Engineer: The target is an Smr domain-containing protein from Eubacteriales, possibly just one domain of it.

Target sequence: MTASAGRLREVNLELGKPTVNAAIKRLTFELHHSRSLGCAALKIIHGYGSSGTGGRIRVEARSYLARLKGRGEIRDVIYGEDFSIFNPAVLEAFRRCDGLRKDPDRERHNNGITIILL

Starting minibinder: QSAVAALLEAILELFSPEELEEEARIFRRRFRRWRKRPGLTEEERERRRRMYRLFIRVFRLFRRRRRQ

Modelled complex:
């Protein structure tokens, strides 16, 4: 397996306290950029809201990613709360991107991240 | 049933039986803390319950096979 086939990139969509629209534009850029670099996966940090109202970036990013998956533009989307070895999608993700196996968010049920298989 | 067996087989390709025992212990502890988070929607709660039920089935099968 080559290094580019297993590469994981991480991007924080909350940096600079963007508007939701700006964060989604950044996500679109990072998807294309990660693909051009040959990355197997992109991990995004979008938050979830400390009060439990949910992060607006999270909601919109996940809605957008679900549409991309439905159109076949990305392989899969794994929500941080489902990032567990007892989730079959995660085991498939490990086969494509070994860096995810070692990722500190594994088994942490982190609502503030989403993993995209490119 | 065969999906549960396939999942266990896939896990054991990546983890030793000893590692899986430890991961299961960690999973239970973290699942309890995770369930206590305020603000969970009912959909989120149900999704988490489904994951836990799958874990129980996988780990039950794992223990059964170790005794054979």
């Amino acid at each position: 397996m080559t290094a580019s086939a297993g590469r994981l990139r991480e991007v924080n969509l909350e940096l600079g306290k963007p508007t939701v629209n700006a964060a989604i534009k950044r996500l679109t850029f990072e998807l294309h950029h990660s693909r051009s670099l040959g990355c197997a996966a992109l991990k995004i940090i979008h938050g979830y809201g400390s009060s439990g109202t949910g992060g607006r970036i999270r909601v919109e990013a996940r809605s957008y990613l679900a549409r991309l998956k439905g159109r076949g533009e990305i392989r899969d989307v794994i929500y941080g709360e489902d990032f567990s070895i007892f989730n079959p999608a995660v085991l498939e993700a490990f086969r494509r991107c070994d860096g995810l196996r070692k990722d500190p968010d594994r088994e942490r049920h982190n609502n503030g991240i989403t993993i995209i298989l490119l | 049933q065969s999906a549960v067996a396939a999942l266990l087989e896939a896990i054991l390709e990546l983890f030793s039986p000893e590692e899986l025992e430890e991961e299961a212990r960690i999973f239970r502890r973290r699942f309890r803390r995770w369930r206590k988070r305020p603000g969970l929607t009912e959909e989120e709660r149900e999704r988490r319950r489904r994951m836990y039920r799958l874990f129980i089935r996988v780990f039950r099968l794992f223990r059964r096979r170790r005794r054979q």

Analyst: Every structure and binding outcome here is a prediction from a modelled interface, not a measurement.

Engineer: The first trial gives the binder leucine in place of Ala10 and arginine in place of Phe15. What happens?

Analyst: Computed binding goes down. Position 10 only grazes the target either way. Phe15 rests against the target's Ile85, whereas Arg15 sits near the target's Arg106, which loses its salt bridge to the binder's Glu23. Lost packing and charge repulsion are plausible causes, though the trial does not separate the replacements.

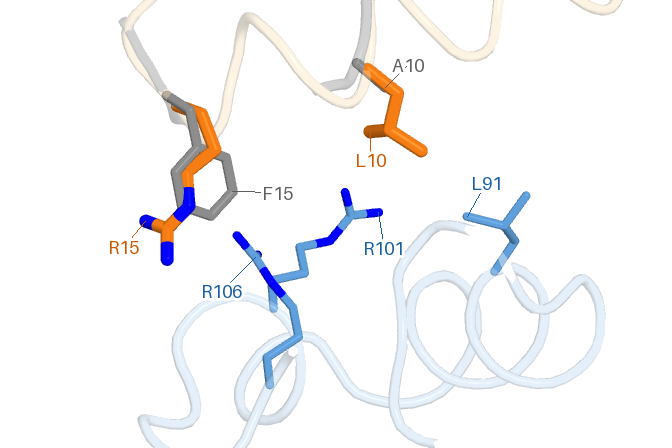
Leucine in place of Ala10 and arginine in place of Phe15, with old side chains gray, new ones orange, and the target's Leu91, Arg101 and Arg106 blue. Dashes in these pictures mark polar contacts in a single prediction; the text goes by what most predictions agree on, which may be fewer bonds.

Engineer: Back on the starting design, what about threonine in place of Ile11?

Analyst: That variant is predicted to bind more weakly. Ile11, in the first helix, lies against the target's Phe86 and Leu91. The variant cannot be placed reliably, but a smaller, more polar side chain probably suits that hydrophobic patch less well.

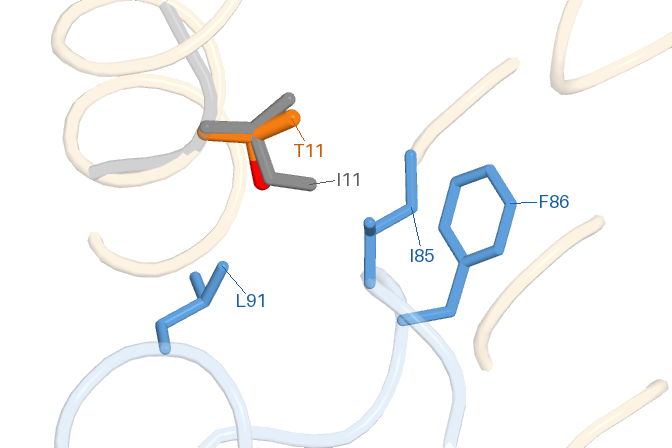
Threonine in place of Ile11, with the target's Ile85, Phe86 and Leu91.

Engineer: And aspartate in place of Glu23, with glutamate in place of Arg47?

Analyst: Predicted binding is greatly reduced. Glu23 touches the target's Ile85 and pairs with its Arg106, while Arg47 forms salt bridges to the target's Glu81 and Asp82. No dependable pose emerges. Reversing the charge beside those acids could be costly, but either replacement may contribute.

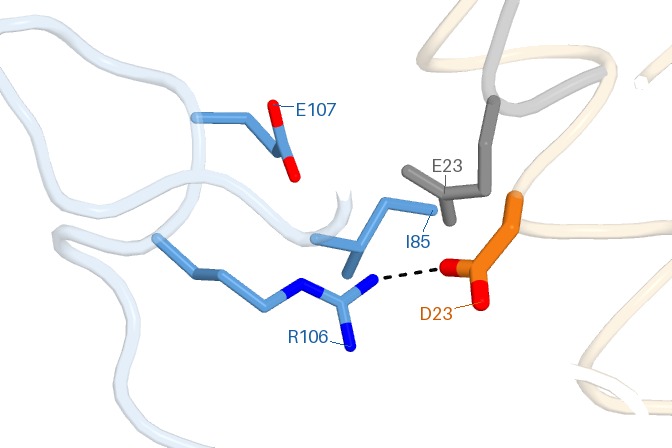
Aspartate in place of Glu23, with the target's Ile85, Arg106 and Glu107.

Engineer: How does tryptophan in place of Leu14 fare?

Analyst: Computed binding goes up sharply, and this becomes the current lead. Leu14, in the first helix, contacts the target's Phe94 and makes a backbone hydrogen bond to its Arg101. Trp14 instead lies against Phe94, Arg95 and Arg101. Its broad ring likely covers more surface and suits both aromatic and arginine neighbours.

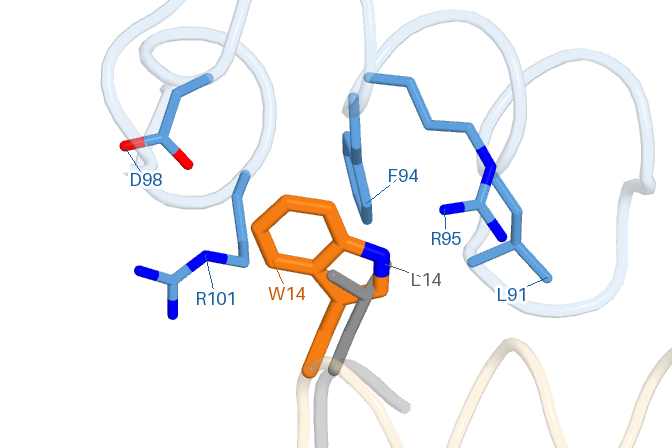
Tryptophan in place of Leu14, with the target's Phe94, Arg95 and Arg101.

Engineer: With Trp14 kept, what about glutamate in place of Leu20 and lysine in place of Glu23?

Analyst: The design is predicted to bind far more weakly. In the current lead, these second-helix residues meet the target's Phe86 and Ile85, respectively. The new contacts are uncertain, but a charge beside Phe86, or a lysine near the target's Arg106, could be unfavorable.

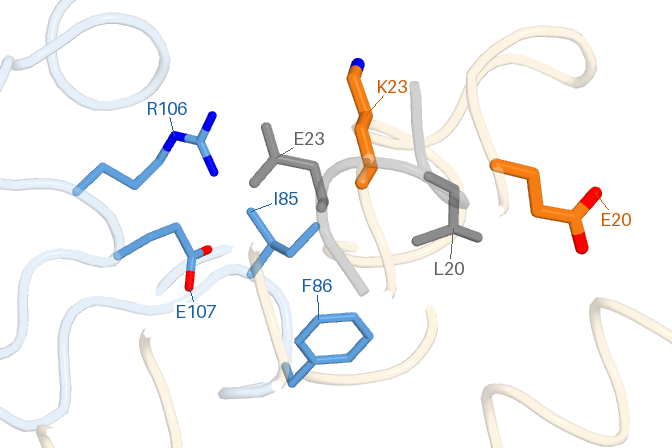
Glutamate in place of Leu20 and lysine in place of Glu23, overlaid on the earlier pose with the target's Ile85, Phe86, Arg106 and Glu107.

Engineer: What does alanine in place of Leu7 do?

Analyst: It reduces predicted binding. Leu7 reaches from the first helix to the target's Pro88 and Leu91, while alanine only brushes Leu91. A methyl group seems too short to cover this nonpolar surface.

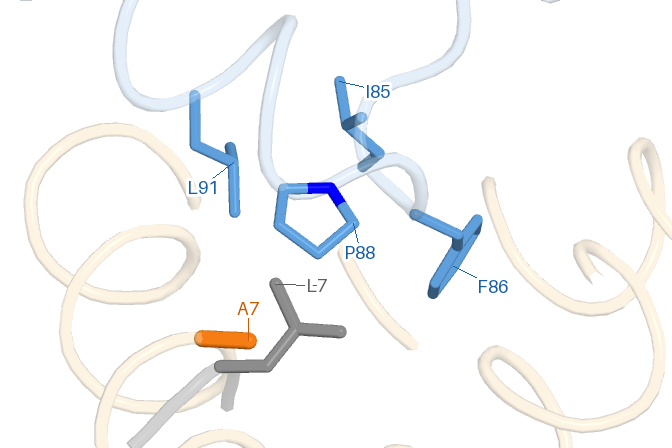
Alanine in place of Leu7, with the target's Pro88 and Leu91.

Engineer: And alanine in place of Glu23?

Analyst: Predicted binding is improved, so Ala23 joins Trp14 in the current lead. Glutamate has its salt bridge to the target's Arg106, but also sits near the target's negatively charged Glu107. Alanine nestles against Ile85, Phe86 and Glu107 there. The binder's Ala24 and Phe27 gain contacts with the target's Phe86 and Ser84, respectively, although the binder's Arg30 loses a hydrogen bond to the Glu107 backbone. Closer packing and less repulsion apparently outweigh the lost polar interactions.

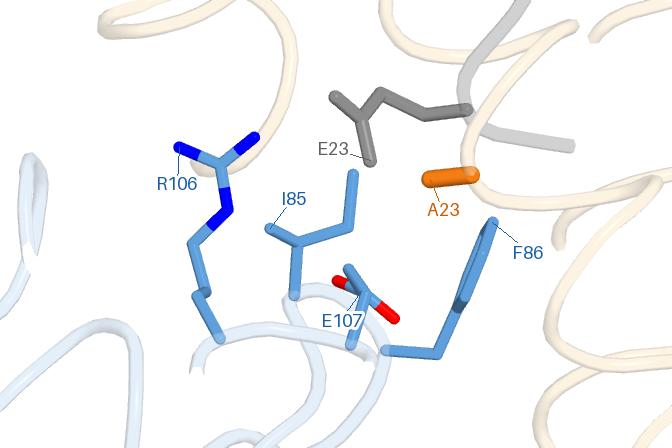
Alanine in place of Glu23, with the target's Ile85, Phe86, Arg106 and Glu107.

Engineer: What comes of lysine in place of Arg47?

Analyst: Computed binding goes down steeply. In the current lead, this third-helix arginine leans on the target's Tyr79 and pairs with its Glu81 and Asp82. The lysine variant has no trustworthy pose. Positive charge alone seems insufficient, perhaps because arginine's reach and flat, hydrogen-bonding tip matter.

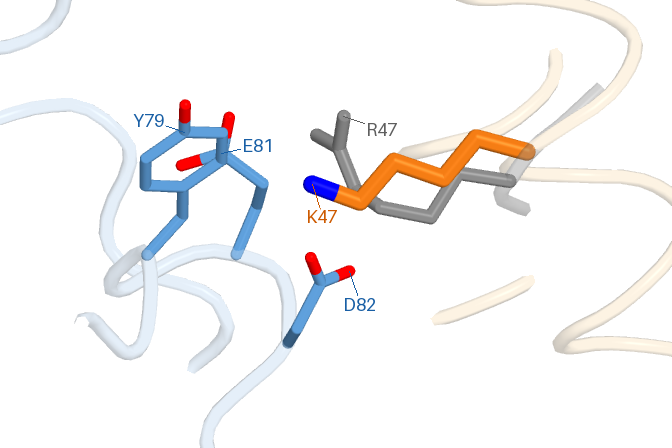
Lysine in place of Arg47, overlaid on the earlier pose with the target's Tyr79, Glu81 and Asp82.

Engineer: How about methionine in place of Arg66?

Analyst: Predicted binding is essentially unchanged, and the current lead stays. Neither side chain keeps in contact with the target from this end of the third helix.

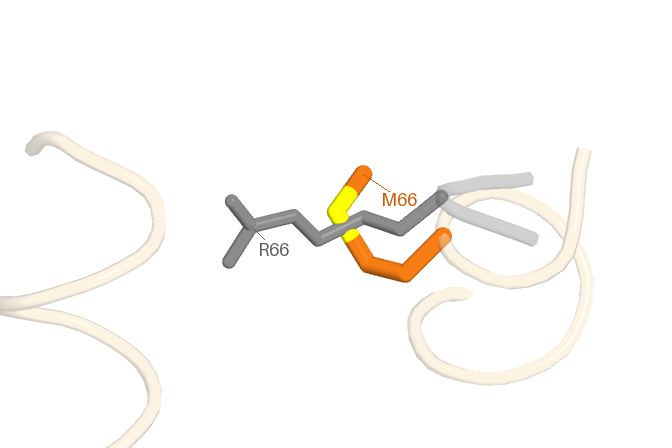
Methionine in place of Arg66, with no target residue close enough to draw.

Engineer: The next trial puts glutamine in place of Arg30 and alanine in place of Met51. What follows?

Analyst: A large reduction in predicted binding. Gln30 gives up arginine's contact with the target's His109. Met51 fits against the target's Asp82 and Asn87, while alanine merely skims that region. The binder shifts, and its Leu7 and Ile11 lose packing too. The original residues may help seat the binder, though their shares cannot be separated.

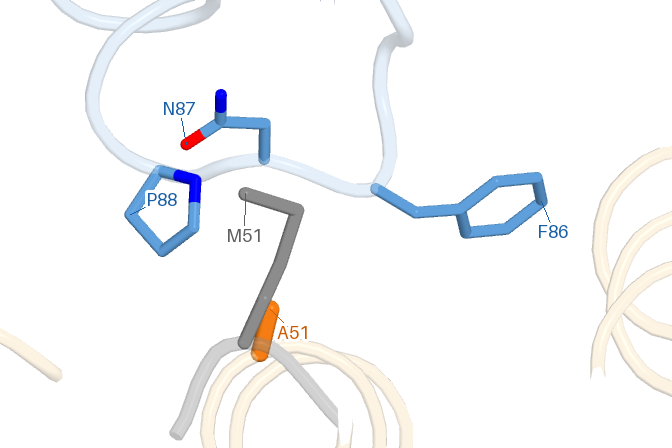
Alanine in place of Met51, with the old binder overlaid on the new pose beside the target's Phe86, Asn87 and Pro88.

Engineer: What about glutamine in place of Met51 and glycine in place of Leu54?

Analyst: This variant is predicted to bind much more weakly. Gln51 trades methionine's packing for a hydrogen bond to the target's Asp82. Gly54 loses leucine's contact with the target's Pro88, and the binder's Ala24 leaves the target's Phe86. The hydrogen bond seems not to repay the lost packing, and glycine may also loosen the helix.

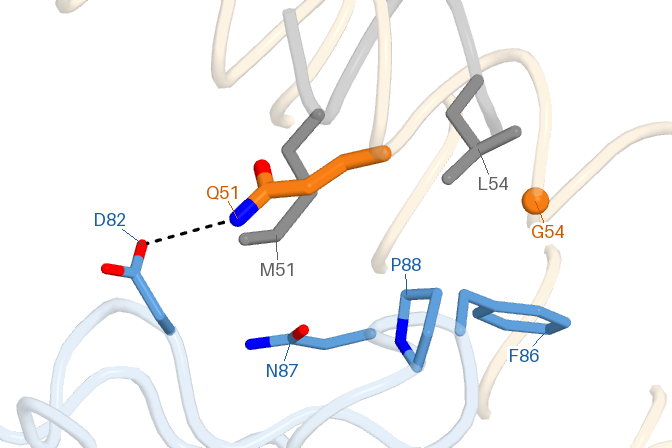
Glutamine in place of Met51 and glycine in place of Leu54, with the target's Asp82, Asn87 and Pro88.

Engineer: And isoleucine in place of Phe27?

Analyst: Computed binding goes down a long way. From the second helix, Phe27 spans the target's Ser84, Phe86 and His109, while isoleucine reaches only Phe86. The binder's Met51 also loses the target's Asp82. This suggests the site needs a ring's breadth as well as hydrophobicity.

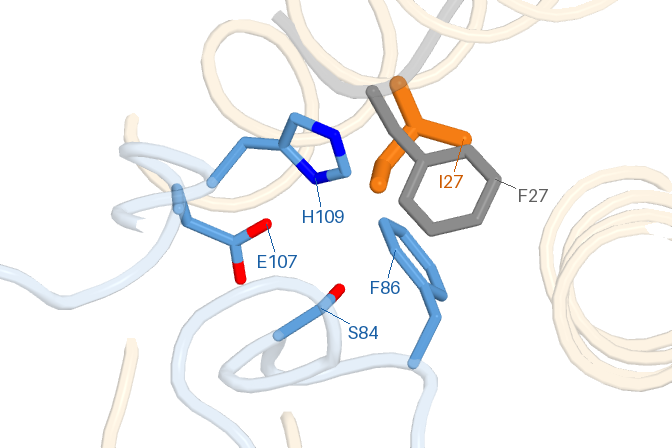
Isoleucine in place of Phe27, with the target's Ser84, Phe86 and His109.

Engineer: How do valine in place of Leu20 and tyrosine in place of Phe27 fare?

Analyst: The design is predicted to bind more tightly, and both replacements enter the current lead. Val20 still meets the target's Phe86, and Tyr27 keeps the ring's contacts with the target's Ser84, Phe86 and His109. These unchanged partners do not explain the gain, and neither replacement can take sole credit.

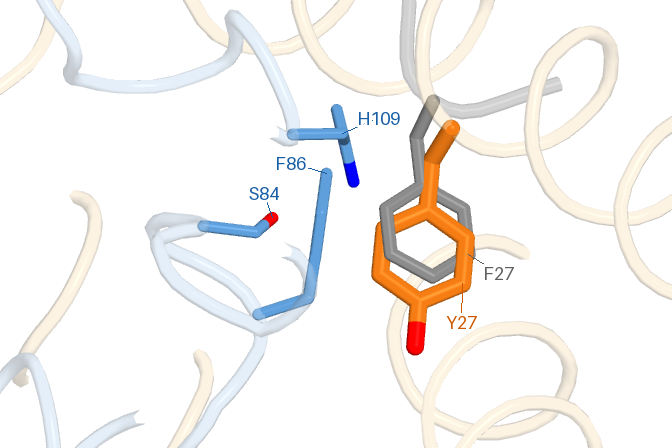
Tyrosine in place of Phe27, with the target's Ser84, Phe86 and His109.

Engineer: From there, what about leucine in place of Ala10 and tyrosine in place of Ala24?

Analyst: Predicted binding is reduced. Leu10 makes fuller contact with the target's Leu91 than alanine does, but Tyr24 only grazes the target's Phe86, where Ala24 sits snugly. Tyrosine may be too bulky there, although this trial alone cannot assign the loss.

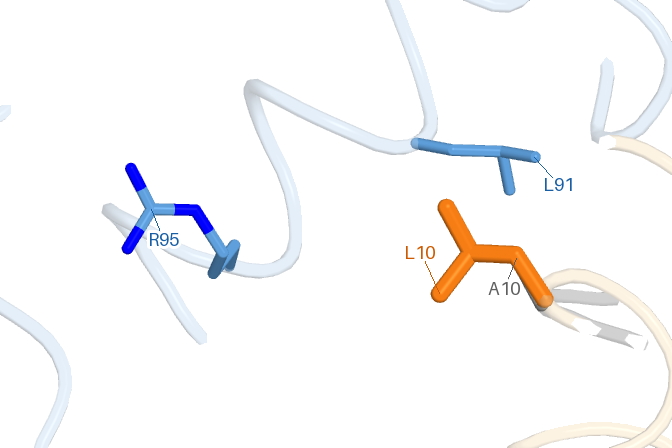
Leucine in place of Ala10, with the target's Leu91 and Arg95.

Engineer: What does phenylalanine in place of Trp34 do?

Analyst: Computed binding stays about level, so Trp34 remains. Neither ring has a lasting contact with the target in this design, which probably explains the tolerance.

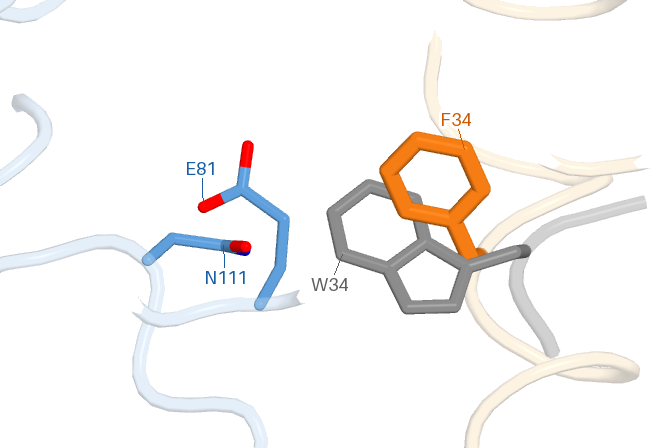
Phenylalanine in place of Trp34, with the target's Glu81 and Asn111.

Engineer: And valine in place of Leu54?

Analyst: It is predicted to bind about as well, and is not carried forward. Leucine rests on the target's Pro88, while valine lightly touches that residue and nearby Phe86. Some loss of packing here appears tolerable.

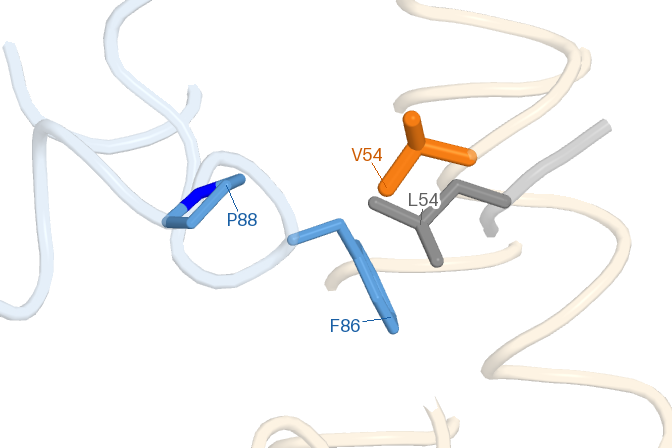
Valine in place of Leu54, with the target's Phe86 and Pro88.

Engineer: What about leucine in place of Ala10 by itself?

Analyst: Predicted binding is about unchanged, so Ala10 stays. Leucine again settles against the target's Leu91, to no evident benefit. That points to Tyr24 as the liability in the earlier pairing and, less directly because the surrounding design differs, to Arg15 in the first trial.

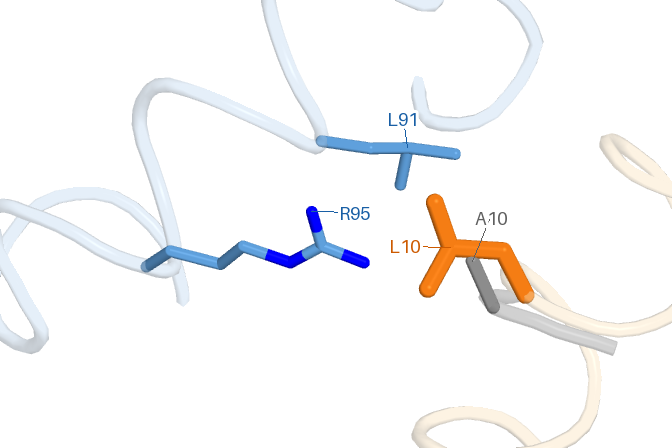
Leucine in place of Ala10, beside the target's Leu91 and Arg95.

Engineer: And methionine in place of Val20, with phenylalanine in place of Tyr27?

Analyst: Computed binding goes down, and the current lead stands. Both positions keep their target partners, but the binder's Val58 loses contact with the target's Phe86. Packing around that ring may be disturbed, though which replacement is responsible remains unclear.

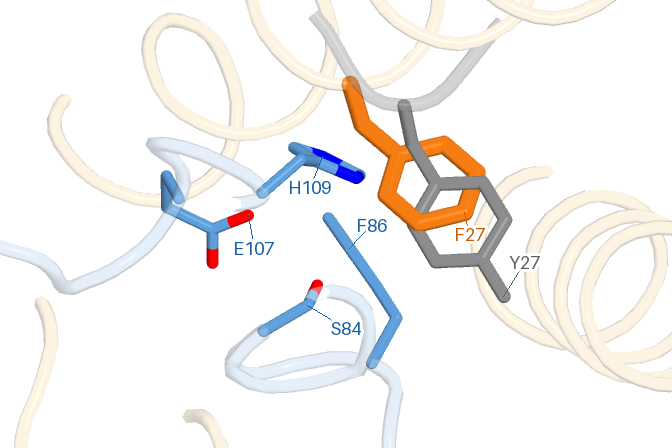
Phenylalanine in place of Tyr27, with the target's Ser84, Phe86 and His109.

Engineer: Which design is best overall?

Analyst: The one carrying Trp14, Val20, Ala23 and Tyr27. It has a confidently modelled interface and is predicted to bind far more tightly than the starting design.

Final sequence: QSAVAALLEAILEWFSPEEVEEAARIYRRRFRRWRKRPGLTEEERERRRRMYRLFIRVFRLFRRRRRQ

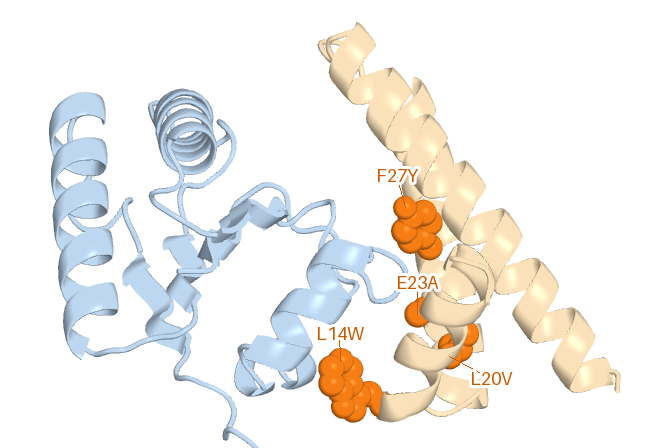
The whole final complex, with the target pale blue, the binder pale orange, and side chains that differ from the start as orange spheres.

Engineer: What does this target want from a binder?

Analyst: The predictions favor close, largely nonpolar packing around the target's Ile85 and Phe86, supplied by the binder's Ile11, Phe15, Val20, Phe55 and Val58. They favor small residues at binder positions 23 and 24, and an aromatic ring at 27, with tyrosine alongside Val20 the best pairing tried. On the first helix, they prefer leucine at 7 against the target's Pro88 and Leu91, and tryptophan at 14 against its Phe94, Arg95 and Arg101.

Near the target's acidic Glu81 and Asp82, they favor arginine at binder position 47, with the binder's Arg48 also forming salt bridges in the final model. Keeping the binder's Arg30 and Met51 looks prudent, though that evidence comes from paired replacements. Binder positions 10, 34 and 66 tolerate the single replacements tried, and 54 accepts valine.

The predictions disfavor shrinking the binder's Leu7 or Ile11, removing the ring at 27, or replacing Arg47 even with lysine. Less certainly, they argue against charges at 15, 20 and 23, bulk at 24, and glycine at 54.